# Reading the interface of a minibinder for a Rhizobium GIY-YIG nuclease family protein

The target was a Rhizobium protein of the GIY-YIG nuclease family, and the binder was an 80-residue helical miniprotein.

Target sequence: MTDSPIPGVYSIVCKPTGDKWVGSSDDIIQALRDHFTCLADGVHVWHFQRLYDLHSPSAFECYVIAETEDEKQRLDAEQHFLDTGKFSLNIDRNARKLEPRPKGLPLHRPTNINPRKIEIA

Starting binder: MSAHERRVRELLPRLRRLVDRFKRRLRAARSEKEALAVFEDFVRDFYAFVDANPELGSYANAAYGEARSAWKARLAELSQ

Folding the sequences together gives this model.
């Protein structure tokens, strides 16, 4: 039996400071690995990089916030967290990057948020 | 030239001075503890400056990377 990718919304938390990152991906485990590879190489965005440099890898905890295979749904959920949460590590506040939000329409709010901690080897 | 570009041109020398001051202090550090303290001071000052001036964008990332590389190199020298 092999593990399947976990599509959804995730967060990374710096325990000592409470600073947080939110993202979405069709493969959360790989996205998290990519973040820590980038940090180890010293080339992440400086908001995040400085915390890694000052606190080490063990200071960070990773969570799956919501699981969904629907790309639009997970991008909307990520945008909701960026708009409403205190995710200090995210400099780019537009989850859709290259697509503007539909004007005048509210984003879908996530209704069943059950964060669970995950370990990244 | 856009207002954004003009603002960045005004900010870049100040960003340069922050990094250069850090490098001078780092060179004077005689221990890993002192080098860490110098880096912590830089990060605090850098954060305050860049947070107030989001126009810097990728220039801020490049400046941080330069400072980080210098810090790591100094730690290696001091650990010998």

The target's site was mostly helical, comprising Leu39, Ala40, Asp41, Trp46, His47, Gln49, Arg50, Asp53 and Leu54, with Gly42 and Val45 in loops. The binder faced it with its second and third helices.

All structures and binding effects described here are computed predictions, not experimental findings. Each mutant was built on the baseline, meaning the best design up to that point, and compared with it. Replacements always refer to the binder.

## Helix 2 and the target's Trp46

Phe39Trp + Phe46Glu was predicted to diminish binding sharply. Binder Phe39 had rested against target Leu54, and binder Phe46 against target Trp46, but the mutant could not be placed reliably. Extra bulk at one position or a charge in place of a hydrophobic ring at the other could have been responsible.

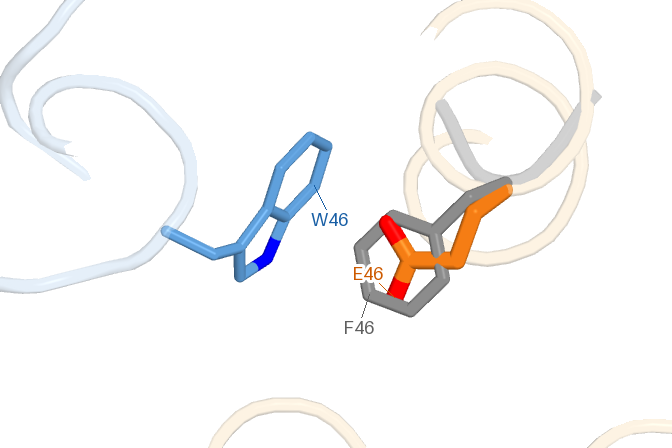
Phe46Glu near target Trp46, overlaid on the baseline pose, with the old side chain gray, the new one orange and the target blue. These views use one predicted model apiece and draw its polar contacts as dashes; the text counts only contacts that most of the models share.

With Val50Ala, computed binding went up, and this mutant became the baseline. Both valine and alanine touched target Trp46, so the contacts alone did not explain the gain. Alanine is smaller and favors helices more than branched valine does, which may have helped.

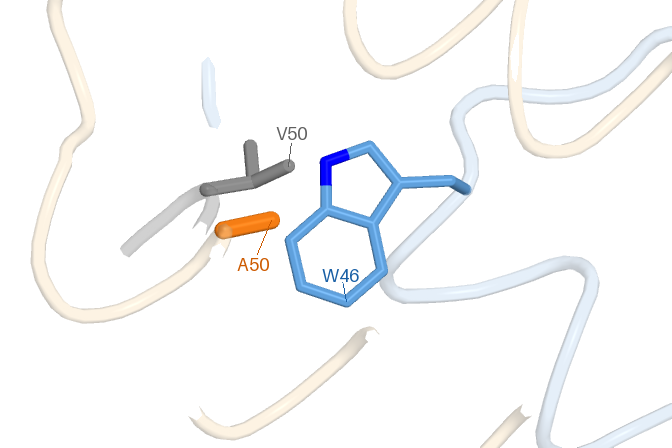
Val50Ala beside target Trp46.

## Helix 3 and the target's Asp53

Predicted affinity fell steeply with Arg68Tyr. Binder Arg68 had lain against target Gly42 and formed a salt bridge, a pairing of opposite charges, with target Asp53. The tyrosine mutant had no dependable pose, plausibly because a neutral ring cannot supply that pairing.

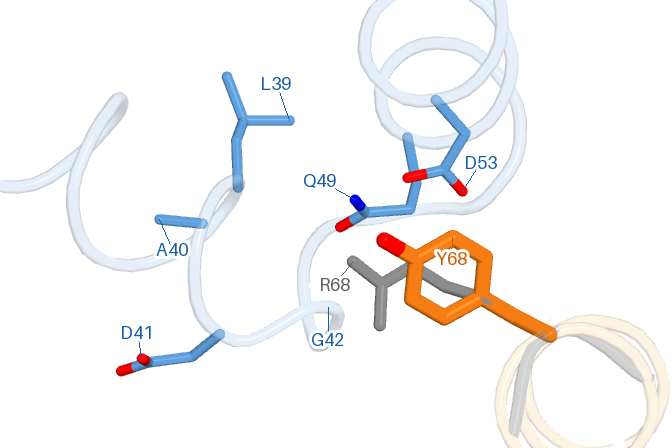
Arg68Tyr overlaid on the baseline pose, near target Gly42, Gln49 and Asp53.

Glu40Gln + Tyr64Ile left computed binding about the same and was not kept. Binder Glu40 had grazed target Leu54, while glutamine made no lasting contact. Binder Tyr64 had covered target Trp46, Gln49 and Arg50 and hydrogen-bonded to Asp53, whereas isoleucine only brushed Asp53.

The binder also shifted. Its Val43 and Tyr47 reached target Asp53, the tyrosine with a hydrogen bond, while its Phe39, Val43 and Asn61 lost their respective contacts with target Leu54, Arg50 and the Trp46 backbone. The unchanged outcome may therefore have reflected compensation in a different pose.

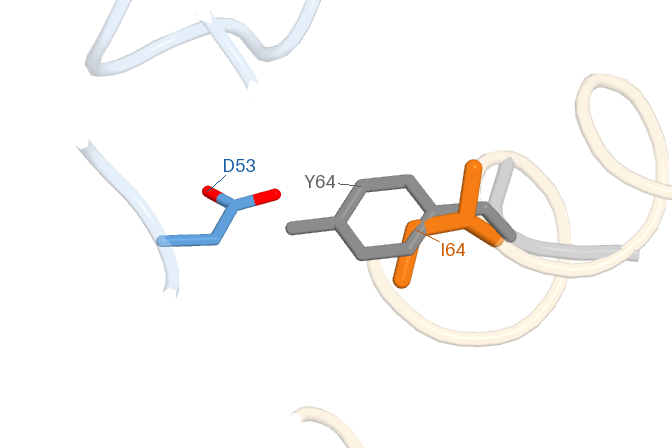
Tyr64Ile near target Asp53, with the old binder overlaid on the new pose.

## Helix 2 and positions away from the site

Tyr47Phe was predicted to diminish binding. Both rings lay against target Trp46 and Arg50, and the only chemical difference was the missing hydroxyl. Binder Tyr47 had shown no hydrogen bond to the target in the baseline, so the contacts left the loss unexplained.

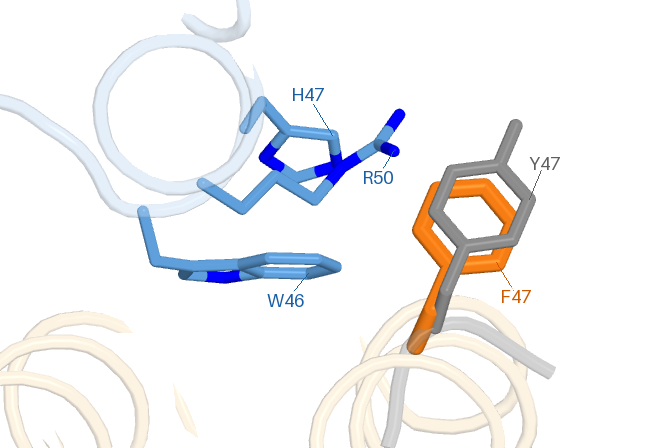
Tyr47Phe beside target Trp46, His47 and Arg50.

Computed binding dropped far below the baseline with Arg9Asn + Glu32Val. Neither original residue, in binder helices 1 and 2 respectively, had touched the target consistently, yet the mutant had no reliable pose. Both new residues are poorer helix formers, so an effect on the binder's own fold was one possibility.

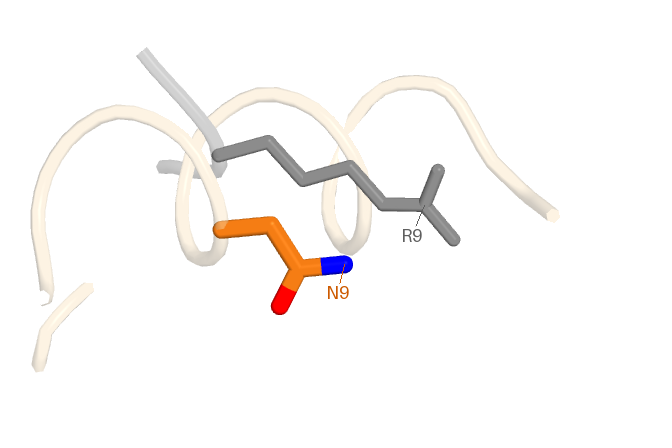
Arg9Asn, with no target residue close enough to be drawn.

Glu40Asp + Phe46Asn brought a large fall in predicted affinity, with no trustworthy placement on the target. Binder Glu40 had only skimmed target Leu54, whereas binder Phe46 had sat against target Trp46. Trading that aromatic ring for a small amide was the likelier cause, although the pair could not be separated.

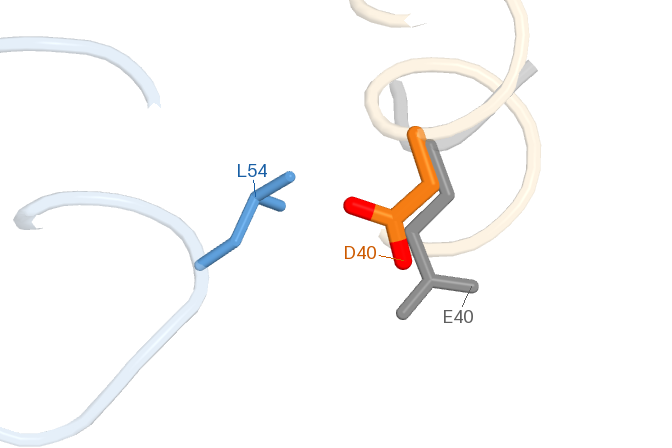
Glu40Asp overlaid on the baseline pose, near target Leu54.

Lys33Arg + Tyr47Glu was predicted to boost binding, and both replacements entered the baseline. Binder position 33 made no sustained target contact with either residue. Binder Glu47 kept the tyrosine's contacts with target Trp46 and Arg50 and added a salt bridge to Arg50. This charge pairing was a plausible source of the gain, though Glu47 was not tested alone.

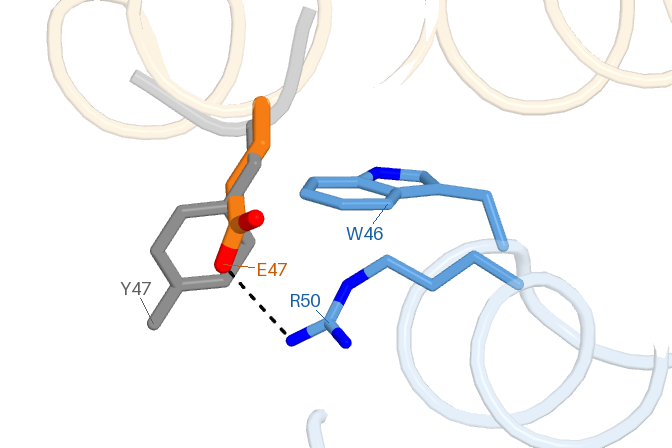
Tyr47Glu beside target Trp46 and Arg50.

## Binder positions 46 and 68

With Phe46Leu + Arg68Leu, computed binding went down heavily and no convincing pose emerged. In this baseline, binder Phe46 touched target Trp46, and binder Arg68 lay along target Gly42 and Gln49 while pairing with Asp53. Leucine offered neither the aromatic face of the former nor the charge of the latter.

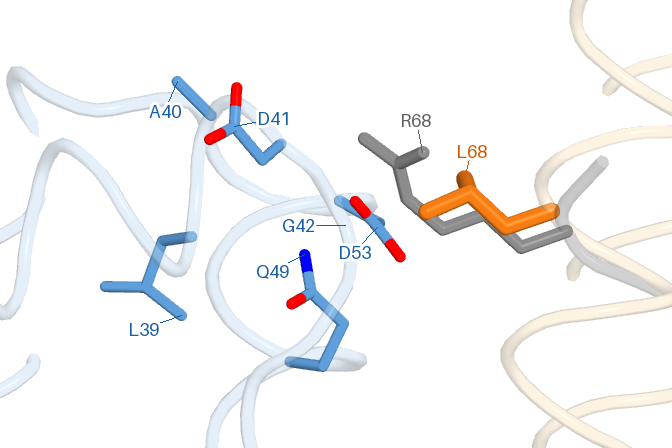
Arg68Leu overlaid on the baseline pose, near target Gly42, Gln49 and Asp53.

Arg68Gln on its own also lowered predicted affinity greatly, leaving the binder's position uncertain. Glutamine can donate hydrogen bonds, but it is neutral and shorter than arginine. Together with the tyrosine result, this suggested that target Asp53 needed a long, positively charged partner here.

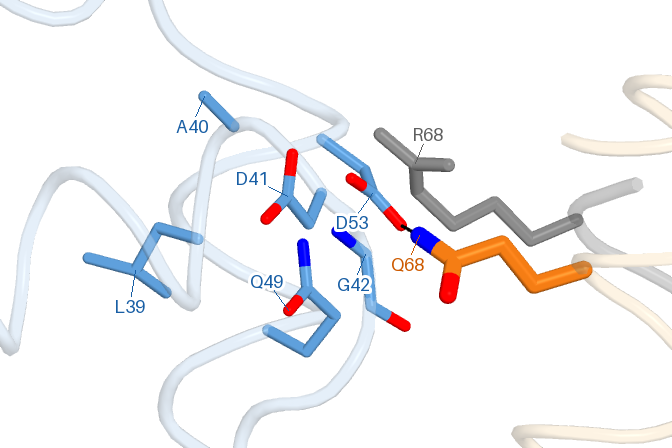
Arg68Gln near target Gly42, Gln49 and Asp53.

## Binder position 47 and the target's Arg50

Predicted affinity fell with Glu47Tyr + Ala50Val, which restored two starting residues. Binder Tyr47 still touched target Trp46 and Arg50, and binder Val50 still touched Trp46, but the salt bridge was gone. The decline agreed with the earlier gains without showing how much each position contributed.

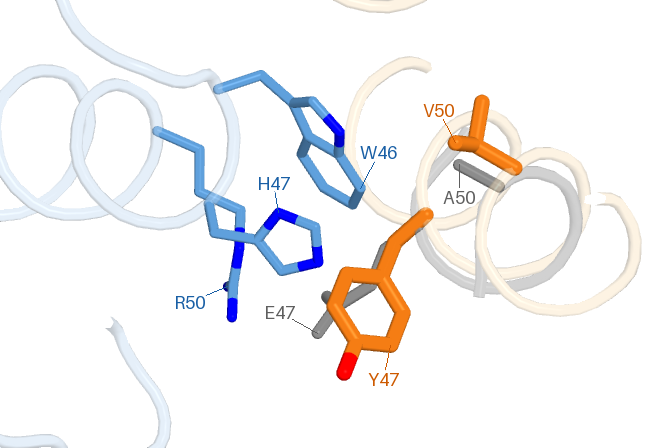
Glu47Tyr + Ala50Val beside target Trp46, His47 and Arg50.

Phe39Lys + Glu47Met was predicted to weaken binding severely, and its pose could not be established. Lysine put a charge where binder Phe39 had met the hydrophobic target Leu54. Methionine removed the charge that had paired with target Arg50. Either could have mattered.

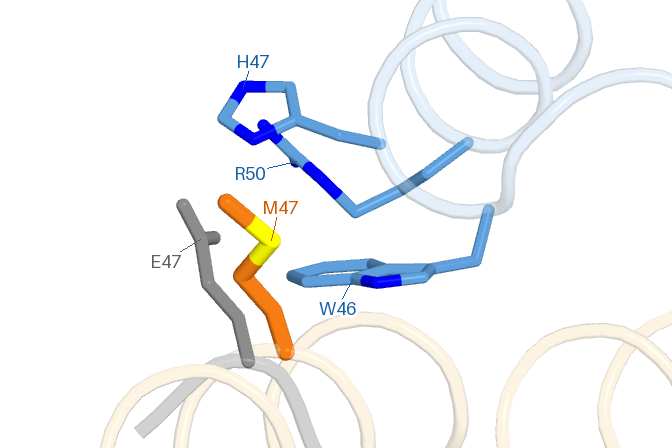
Glu47Met near target Trp46, His47 and Arg50.

Glu47Met + Ala50Val made little difference to computed binding, so the baseline stood. Binder Met47 lay against target Trp46 and Arg50 without a salt bridge, and binder Val50 kept the Trp46 contact. Elsewhere, binder Trp71 gained contact with target Asp53, and binder Arg68 lost contact with Gln49.

The salt bridge to target Arg50 thus appeared dispensable. With valine at binder position 50, methionine had fared better than tyrosine, perhaps because a flexible chain fitted more easily than a ring. This tolerance also pointed to Lys39 as the likelier problem in the previous mutant.

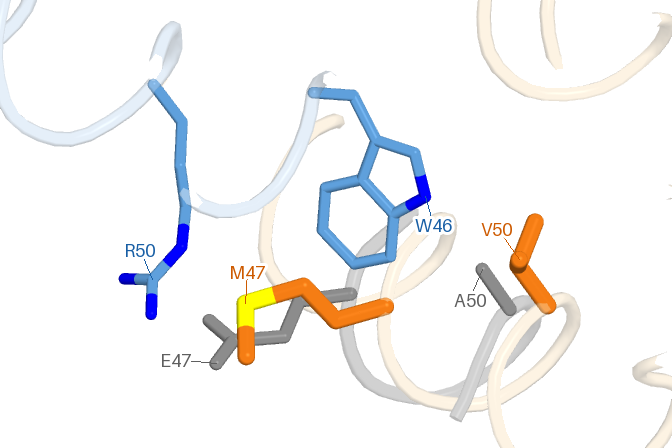
Glu47Met + Ala50Val beside target Trp46 and Arg50.

## Helix 1 and the contacts around the target's Leu54

Predicted affinity held roughly steady with Arg9Gln, which was not adopted. Neither side chain made regular contact with the target. Arginine itself was apparently unnecessary here, so the earlier loss with Arg9Asn + Glu32Val may have come from asparagine specifically, from valine, or from the combination.

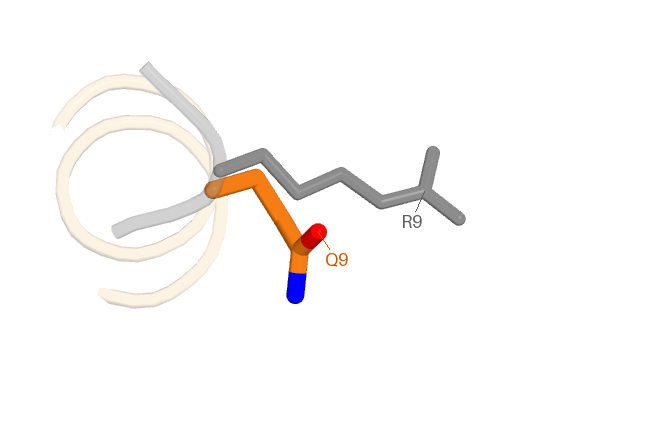
Arg9Gln, with no target residue near enough to be shown.

For Val43Tyr + Arg68Gln, computed binding went down sharply and no reliable complex was predicted. Binder Val43 had nestled against target Arg50 and Leu54, where tyrosine might have been too bulky. However, Arg68Gln alone, which removed the charged partner of target Asp53, had already produced a large loss, so little could be learned about position 43.

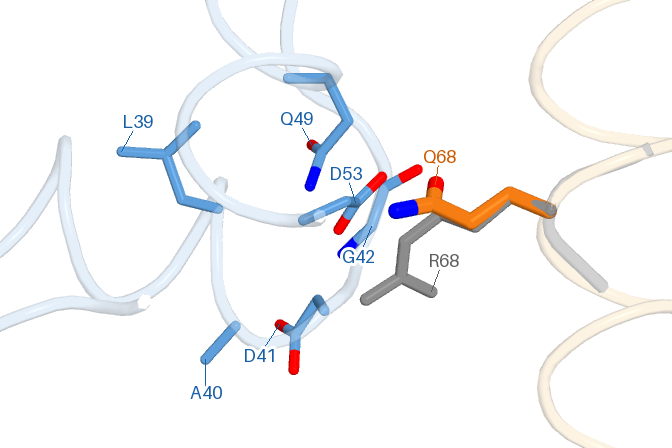
Arg68Gln overlaid on the baseline pose, near target Gly42, Gln49 and Asp53.

Phe39Tyr + Phe46Met caused a steep drop in predicted affinity, again without a credible pose. The original rings had touched target Leu54 and Trp46, respectively. The replacements were fairly conservative, adding a hydroxyl to one ring and exchanging the other for a flexible hydrophobic chain. This suggested that at least one position depended on shape as well as hydrophobicity.

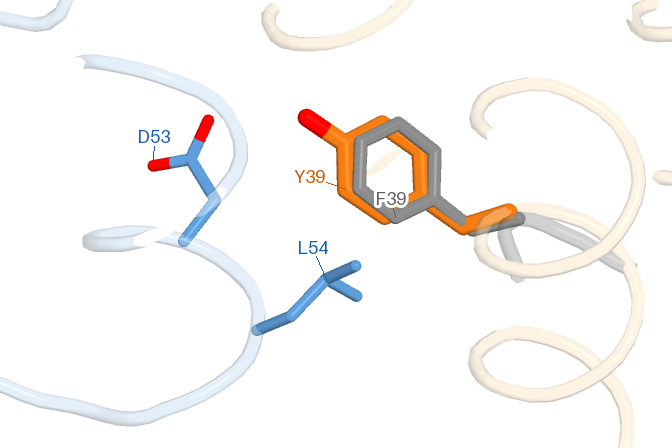
Phe39Tyr overlaid on the baseline pose, near target Asp53 and Leu54.

## The target's Val45 loop and neighboring helix

Computed binding went up with Phe22Ala + Asn61Asp, and the pair was carried forward. Binder position 22, in helix 1, had no persistent target contact before or after. Binder Asp61 retained asparagine's hydrogen bond to the backbone of target Trp46 and added contact with target Val45. A carboxylate is a good acceptor for a backbone NH, which may have helped, but an indirect contribution from Ala22 could not be excluded.

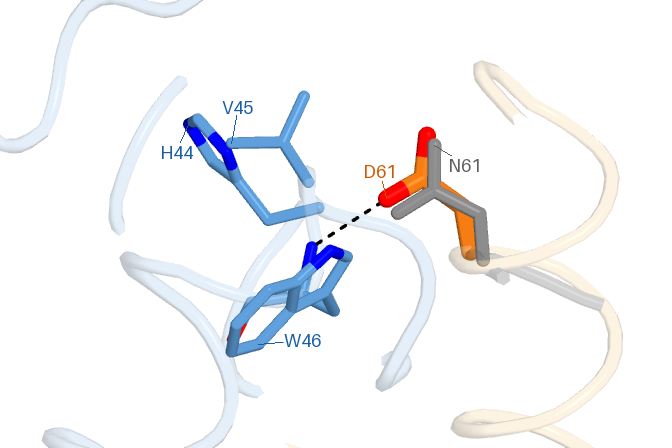
Asn61Asp beside target His44, Val45 and Trp46.

Leu36Met + Asp51Tyr had no clear effect on predicted affinity and was not retained. Binder Met36 settled against target Leu54, which leucine had only grazed. Binder Tyr51 kept aspartate's contact with target Trp46, reached His47 and hydrogen-bonded to Arg50. Binder Trp71 also gained contact with target Asp53, but binder Phe39 lost Leu54. New contacts did not add up to stronger computed binding.

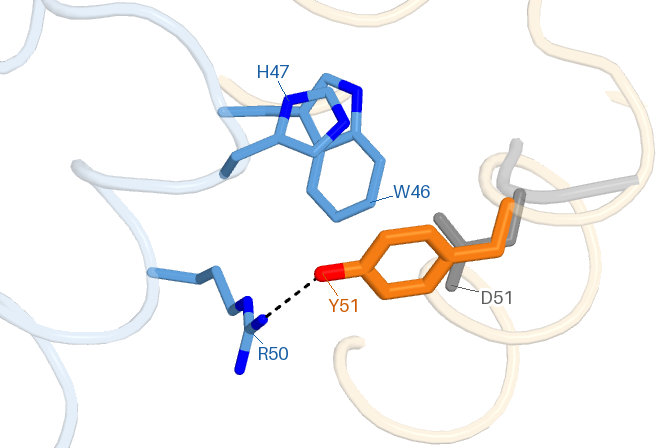
Asp51Tyr beside target Trp46, His47 and Arg50.

## What the target wants from a binder

The best design carried Phe22Ala + Lys33Arg + Tyr47Glu + Val50Ala + Asn61Asp. Its predicted binding was far better than that of the starting binder, and its interface was modelled with confidence.

Final binder: MSAHERRVRELLPRLRRLVDRAKRRLRAARSEREALAVFEDFVRDFEAFADANPELGSYADAAYGEARSAWKARLAELSQ

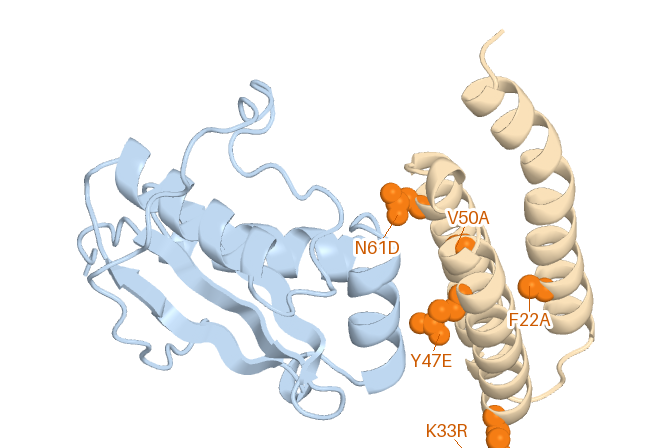
The final complex, with the target pale blue, the binder pale orange and side chains that differ from the start as orange spheres.

The predictions most clearly favored arginine at binder position 68, paired with target Asp53. Around target Trp46, they favored small alanine at binder position 50 and keeping Phe46, although the latter was never replaced alone. Binder Phe39 and Val43 provided hydrophobic contact with target Leu54, and were likewise only changed alongside other residues.

Glutamate at binder position 47, facing target Arg50, and aspartate at 61, facing the target Trp46 backbone, each belonged to a favorable pair of replacements. Methionine appeared tolerable at 47. Binder Asp51 and Tyr64 completed the interface, but each could be replaced within a pair at little predicted cost, with a shifted pose in the case of Tyr64.

The predictions argued against neutral residues at binder position 68, aromatic rings at 47 (especially phenylalanine), and probably a positive charge at 39. They also favored leaving both interface phenylalanines alone, since every mutant that altered either suffered a large fall in computed binding.